# Redesigning a minibinder against an Aha1-like domain

The target was an Activator of Hsp90 ATPase homologue 1/2-like C-terminal domain-containing protein, and the binder was a helical protein of 81 residues.

Target sequence: MNTADFTTTILVSQSPEEVFNAVTNVRGWWSEEIEGNTAAQNDQFDYHYEDVHRCKIELIEVIPNQKVVWLVKENYFNFTEDKTEWTGTKPTFEITAKDGKTELRFTHFGLTSEYECFEICRGAWTNYIQNSLKKLIETGKGEPNATGKPQTENEKRLSKS

Starting binder: QTPREREVRRIVEEFVRLEREEGLTSDERRAFFEEQFPEIPAGTKKFDALYFIFLMMANNVANGNEEGTRNFLQLFVKMAQ

Predicted structure:
Amino acid sequence: MNTADFTTTILVSQSPEEVFNAVTNVRGWWSEEIEGNTAAQNDQFDYHYEDVHRCKIELIEVIPNQKVVWLVKENYFNFTEDKTEWTGTKPTFEITAKDGKTELRFTHFGLTSEYECFEICRGAWTNYIQNSLKKLIETGKGEPNATGKPQTENEKRLSKS
Amino acid sequence: QTPREREVRRIVEEFVRLEREEGLTSDERRAFFEEQFPEIPAGTKKFDALYFIFLMMANNVANGNEEGTRNFLQLFVKMAQ
């Protein structure tokens, strides 16, 4: 049985450079609370979504305006039997000029229907790529996971104004 | 939308309103979910998966993204069965 890696594609009128700059601006489309660096080869960053999902990612290949490859160095999902199942997989962004437009192809190599998280993860990736990243590219404003929300009672008290 | 989807959507919309007006802590968000869905036993993988979907749905509601809201709503109801 052939099990395909998750992939989704968008087509935009912006240039390959504009698409590349949006992709590497991870805080603009995935999460405002990214810790680390997200743009150059060998950069590393940490992502979290409450205590549900945490991961550490390294940019292992960056070809300006053409390609960005992430390696998932560490992963934690609280809702799967194998808590670390993204580890070693490669979210990959490929940018191609097409007839005056630009195609962005996102493929998460290793993320297949054999993973427990697959339905949730493909839903989430589809939303981030097809909606958030596309809006970032087309309008300059995406819909990343928000920042500034209190996580503790103390932060809640401090955010009152 | 089904009656269950309408109910879940109403709950998420109330969550988003409360988050916007008061700013909830992580514990308060989880407590809200537990209160609204008592049939989902806390401490299970099912609970954790549904809570994750709930948070993603809430983000889409807050941003006015109807397509994303419907997609996560459908996934939530499907996985809650």

The target's site combined a hydrophobic patch (Y49, V52, F79, I120 and A124) with charged loop residues such as E50, E81 and K149. Binder helices 3 and 4 covered the patch, while helices 1 and 2 reached the loops. All structures and outcomes here reflect a computed view of the interface, and none was measured in a lab.

## 1. Y51N

Y51N, in helix 3, was predicted to bind far worse than the starting design. The tyrosine had lain against target E50 and hydrogen-bonded to it, whereas asparagine made no lasting contact. Asparagine can also donate hydrogen bonds, but it was probably too short to reach.

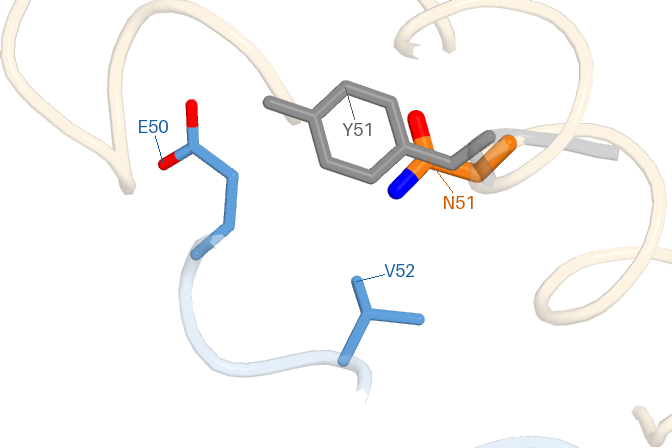
Y51N with target E50 and V52, showing the old side chain in gray, the new one in orange and target residues in blue. Only one of the repeated predictions is pictured each time, with dashes for its possible hydrogen bonds; the text counts only contacts that most of the models share.

## 2. D48N

D48N, in helix 3, came out ahead in the prediction and became the best design so far. Both residues rested against target N78 and F79, but asparagine added a hydrogen bond to the N78 backbone. Unlike a carboxylate, an amide can donate to a backbone carbonyl, which may explain the gain.

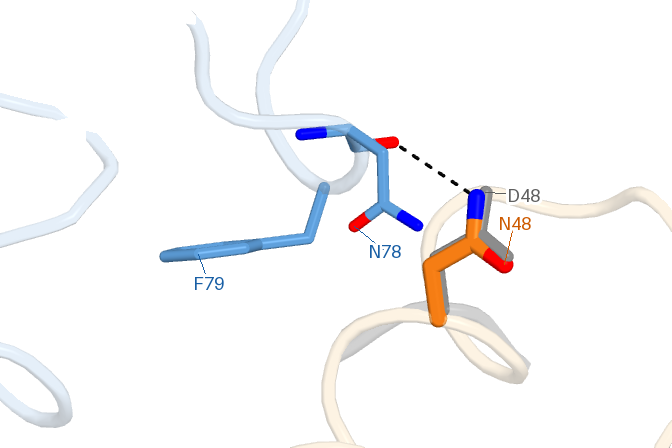
D48N beside target N78 and F79.

## 3. L55V

L55V, in helix 3, was predicted to be harmless, but offered no gain and was not kept. Leucine had touched target Y49 and E50, while the shorter valine reached only Y49. Contact with E50 from this position therefore seemed dispensable.

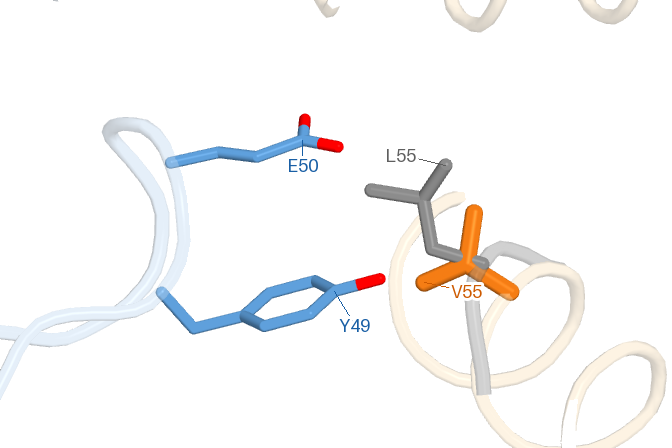
L55V with target Y49 and E50.

## 4. F15L, E22R and K45L

Together, F15L, E22R and K45L were predicted to improve binding, and all were carried forward. The new helix 1 residues, L15 and R22, had no stable hold on the target. In helix 3, leucine gave up the lysine's salt bridges to target E81 and E116 but still sat against F79, T80 and E81. A nonpolar side chain may suit the neighborhood of target F79 better, though no variant tested this change alone.

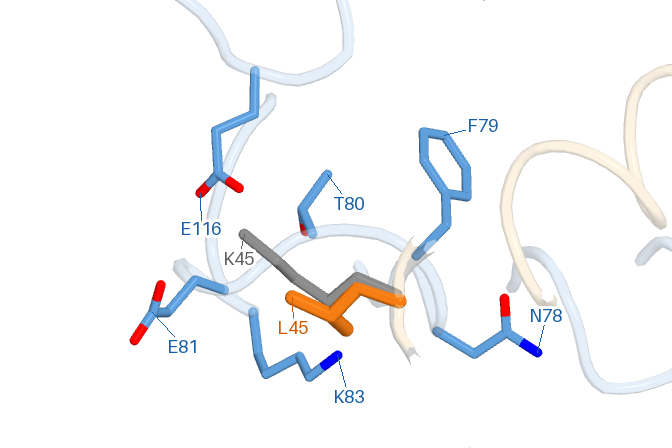
K45L among target N78, F79, T80, E81, K83 and E116.

## 5. A49G

The predicted effect of A49G, in helix 3, was neutral, so alanine stayed. Its methyl group had rested on target F79, while glycine only grazed F79 and I120. That small contact apparently contributed little.

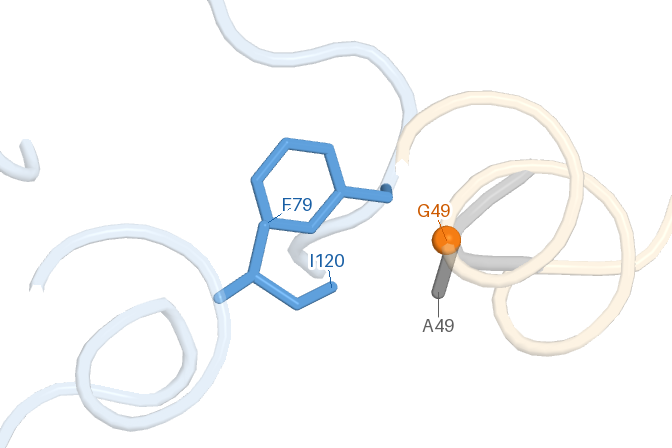
A49G near target F79 and I120.

## 6. S26F, D27S and R29K

S26F, D27S and R29K, all in helix 2, came out level with the best design so far in the prediction and were not adopted. Phenylalanine retained the serine's contact with target E50 and also reached G148. Binder S27 gained a hydrogen bond to target Q151, and lysine preserved the arginine's salt bridge to E50. Binder R30 lost its own bridge to E50, so gains and losses may have canceled.

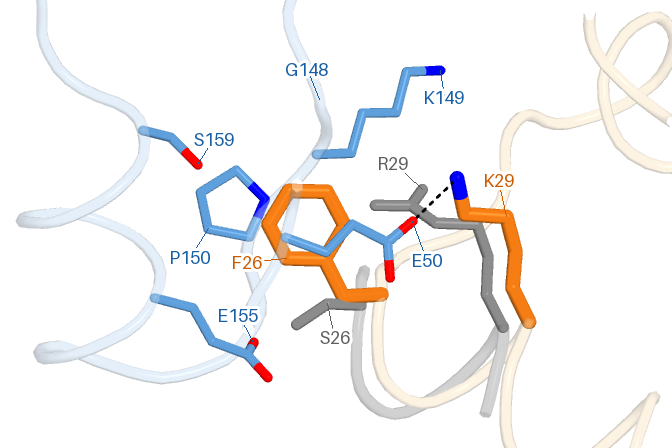
S26F and R29K with target residues including E50, G148 and K149.

## 7. N48L, Y51H and F52Y

N48L, Y51H and F52Y were predicted to impair binding severely and were discarded. In helix 3, N48 and Y51 had hydrogen-bonded to target N78 and E50, respectively, and F52 had occupied the hydrophobic patch. The variant could not be placed reliably on the target, so its contacts offered no explanation. Removing an amide, shortening a donor and pushing a hydroxyl into the patch could each have hurt.

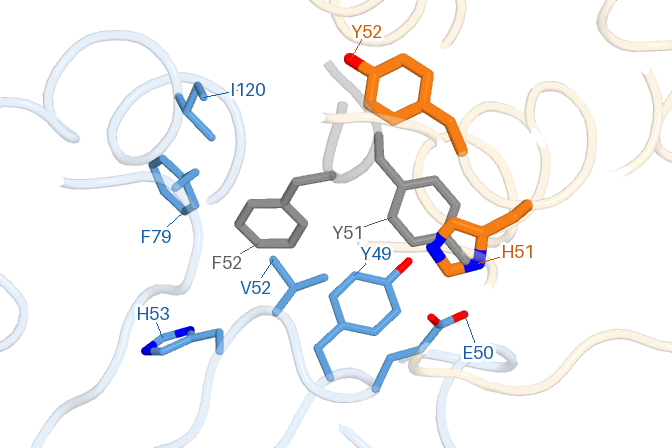
F52Y and Y51H, overlaid on the earlier design's pose, with target Y49, E50, V52, H53, F79 and I120.

## 8. N48F

N48F came out far behind in the prediction. The ring still touched target N78 and F79 but could not make the asparagine's hydrogen bond to the backbone. The binder also shifted, and its S26, R30 and Y51 lost interactions with target E50. The extra bulk in helix 3 probably displaced more of the interface than its immediate neighbors.

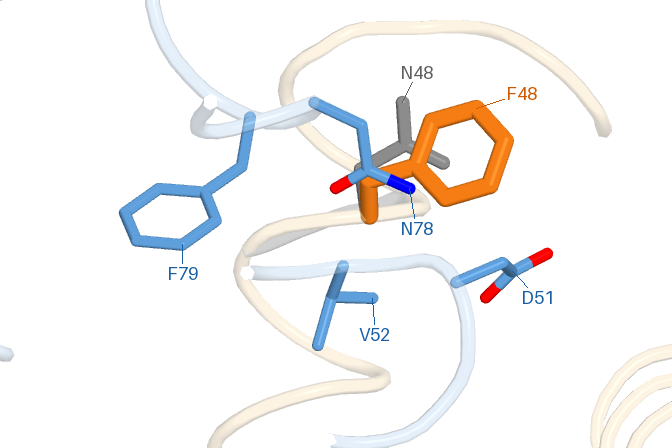
N48F with target D51, V52, N78 and F79.

## 9. R22N, Y51F and M56I

The variant with R22N, Y51F and M56I was predicted to bind worse and was dropped. Position 22, in helix 1, had no lasting contact either way. In helix 3, phenylalanine lost the tyrosine's hydrogen bond to target E50 and its packing against E50 and V52. Isoleucine only brushed target Y49 and A124, where methionine had rested on A124. The missing hydroxyl fit the lesson of Y51N, but M56I may have shared the blame.

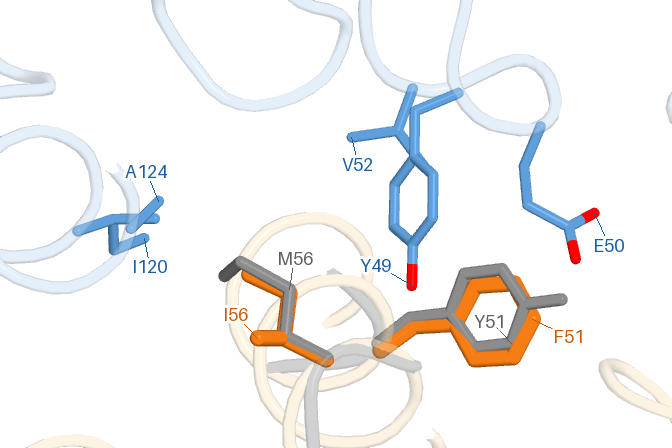
M56I and Y51F with target Y49, E50, V52, I120 and A124.

## 10. A49D

A49D, in helix 3, had a strongly negative predicted effect. Alanine had touched target F79, and aspartate pressed against both F79 and I120. Since glycine had been tolerated, the likely problem was the cost of stripping water from a charge between hydrophobic side chains.

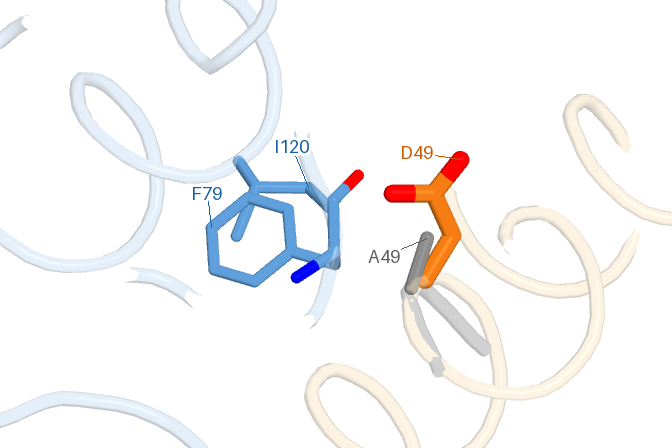
A49D beside target F79 and I120.

## 11. R29W, F72L and L75M

R29W, F72L and L75M were predicted to be very harmful as a set. In helix 2, tryptophan traded the salt bridge with target E50 for contact with K149. In helix 4, F72 had covered target G123, A124 and N127, but leucine scarcely reached N127, while M75 still met target I120. Binder Y51 also lost its hydrogen bond. Small glycine and alanine residues leave a flat helix face that may suit a ring, although the effects could not be separated.

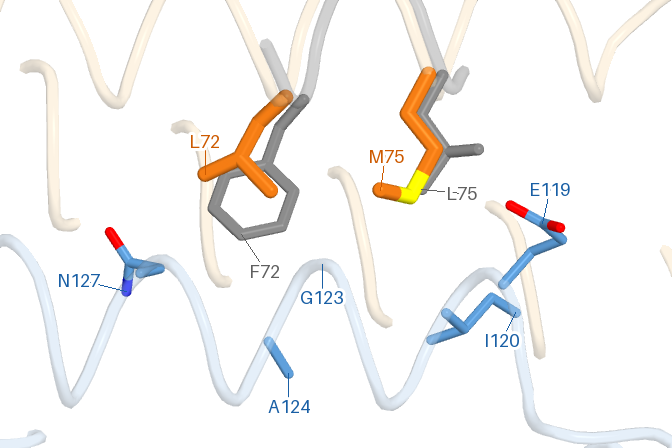
L75M and F72L with target E119, I120, G123, A124 and N127.

## 12. L45M, N59D and M79S

L45M, N59D and M79S came out behind in the prediction and were not kept. In helix 3, methionine matched the leucine's contacts, and aspartate turned glancing contacts into a hydrogen bond with target Y49 and a salt bridge with K149. In helix 4, serine lost the methionine's contact with target I120. Binder R30 and Y51 also lost their polar links to target E50, and these losses perhaps outweighed the new bonds.

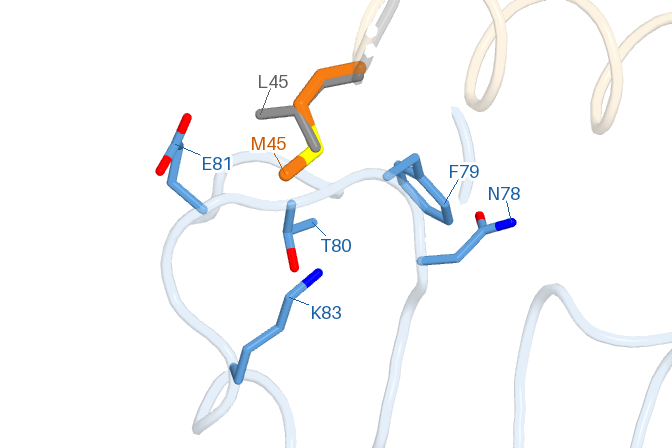
L45M near target N78, F79, T80, E81 and K83.

## 13. L55V

L55V, now made on top of variant 4, again left predicted binding about the same, and leucine stayed. Valine held on to target Y49 but lost the E50 contact and a backbone hydrogen bond to Y49. A smaller hydrophobic residue appeared sufficient at this helix 3 position.

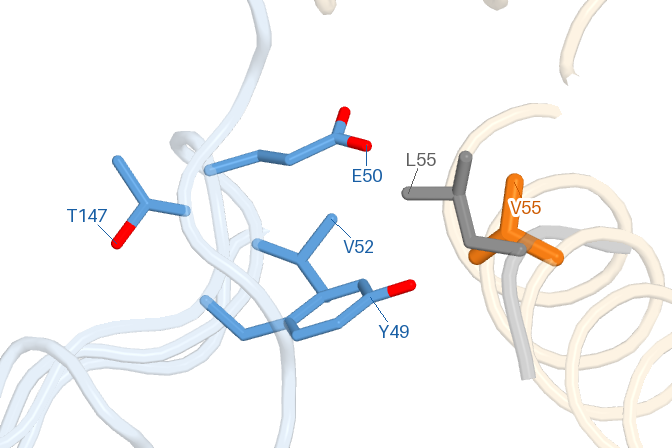
L55V with target Y49, E50, V52 and T147.

## 14. E35R, F52L and N60A

With E35R, F52L and N60A, the binder was predicted to bind better and became the best design so far. Position 35, in helix 2, made no steady contact before or after. In helix 3, alanine removed the asparagine's faint contacts with target N127 and N131, and L52 met the same target residues as phenylalanine: Y49, V52, F79 and I120.

Elsewhere, binder L24 and N59 gained hydrogen bonds to the backbones of target K149 and E143, respectively. Smaller side chains may have let the binder settle differently, but no single change could be credited.

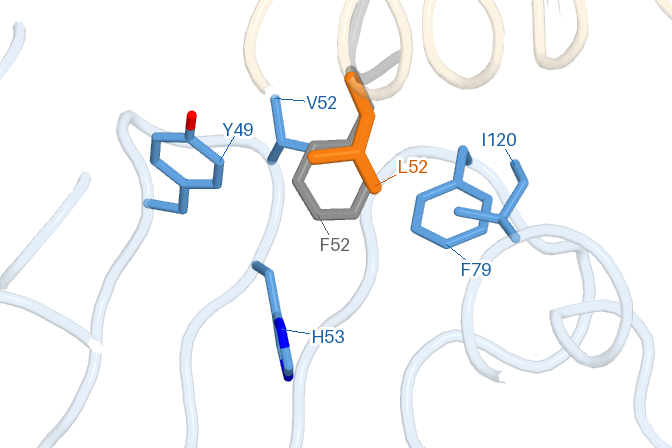
F52L among target Y49, V52, H53, F79 and I120.

## 15. A49V, L75W and M79Y

A49V, L75W and M79Y were predicted to impair binding and were set aside. Valine, in helix 3, reached target I120 as well as F79. In helix 4, tryptophan added target G123 to E119 and I120, while tyrosine lost the methionine's hold on I120. Binder L52 and I53 also came away from I120, suggesting that the larger residues crowded out existing packing.

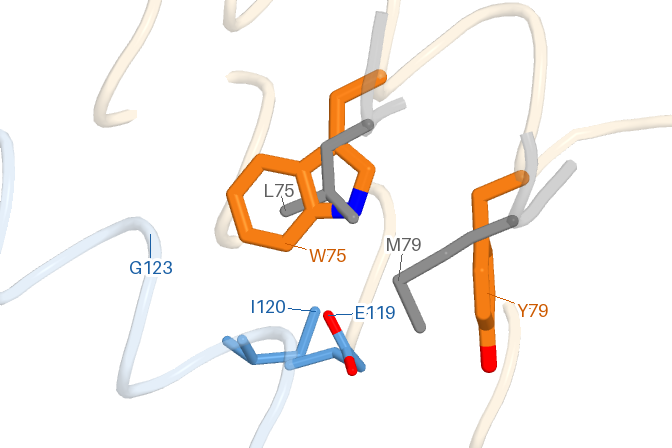
L75W and M79Y with target E119, I120 and G123.

## 16. D27E, L52F and A62E

The predicted effect of D27E, L52F and A62E was negative, so none was retained. E27 in helix 2 and E62 in helix 3 merely skimmed target Q151 and K149, respectively, and phenylalanine had the same partners as leucine. Binder L24 and T25 lost their contacts with target K149. This was consistent with a preference for leucine at 52, but the glutamates could also have been responsible.

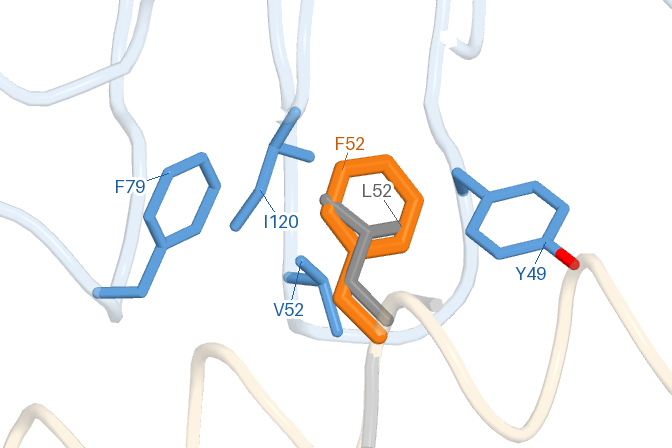
L52F with target Y49, V52, F79 and I120.

## The final design and what the target wants

Variant 14 was the overall best and was predicted to bind far better than the start. It carried F15L, E22R, E35R, K45L, D48N, F52L and N60A.

Final binder: QTPREREVRRIVEELVRLERERGLTSDERRAFFERQFPEIPAGTLKFNALYLIFLMMANAVANGNEEGTRNFLQLFVKMAQ

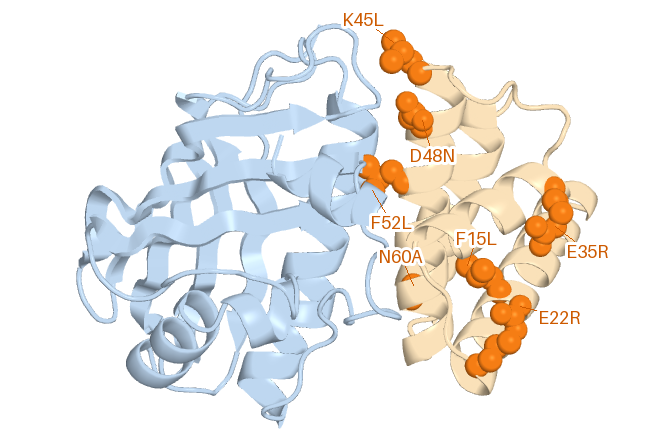
The final complex, with the target in pale blue, the binder in pale orange and side chains that differ from the start as orange spheres.

The predictions favored a hydrophobic binder face with well-placed hydrogen bond donors. The clearest evidence, from single changes, supported asparagine at 48 against the target N78 backbone and tyrosine at 51 against target E50. Binder position 49 did best when small and uncharged, and 55 accepted leucine or valine.

Combined changes pointed more tentatively to leucine at binder positions 45 and 52, methionine at 56 and 79, phenylalanine at 72, and a positive charge at 29 facing target E50. The predictions argued against a carboxylate at 49, a bulky ring at 48 and crowding around target I120. Every variant that lost the hydrogen bond from binder Y51 to target E50 was predicted to bind worse, even when it gained contacts elsewhere.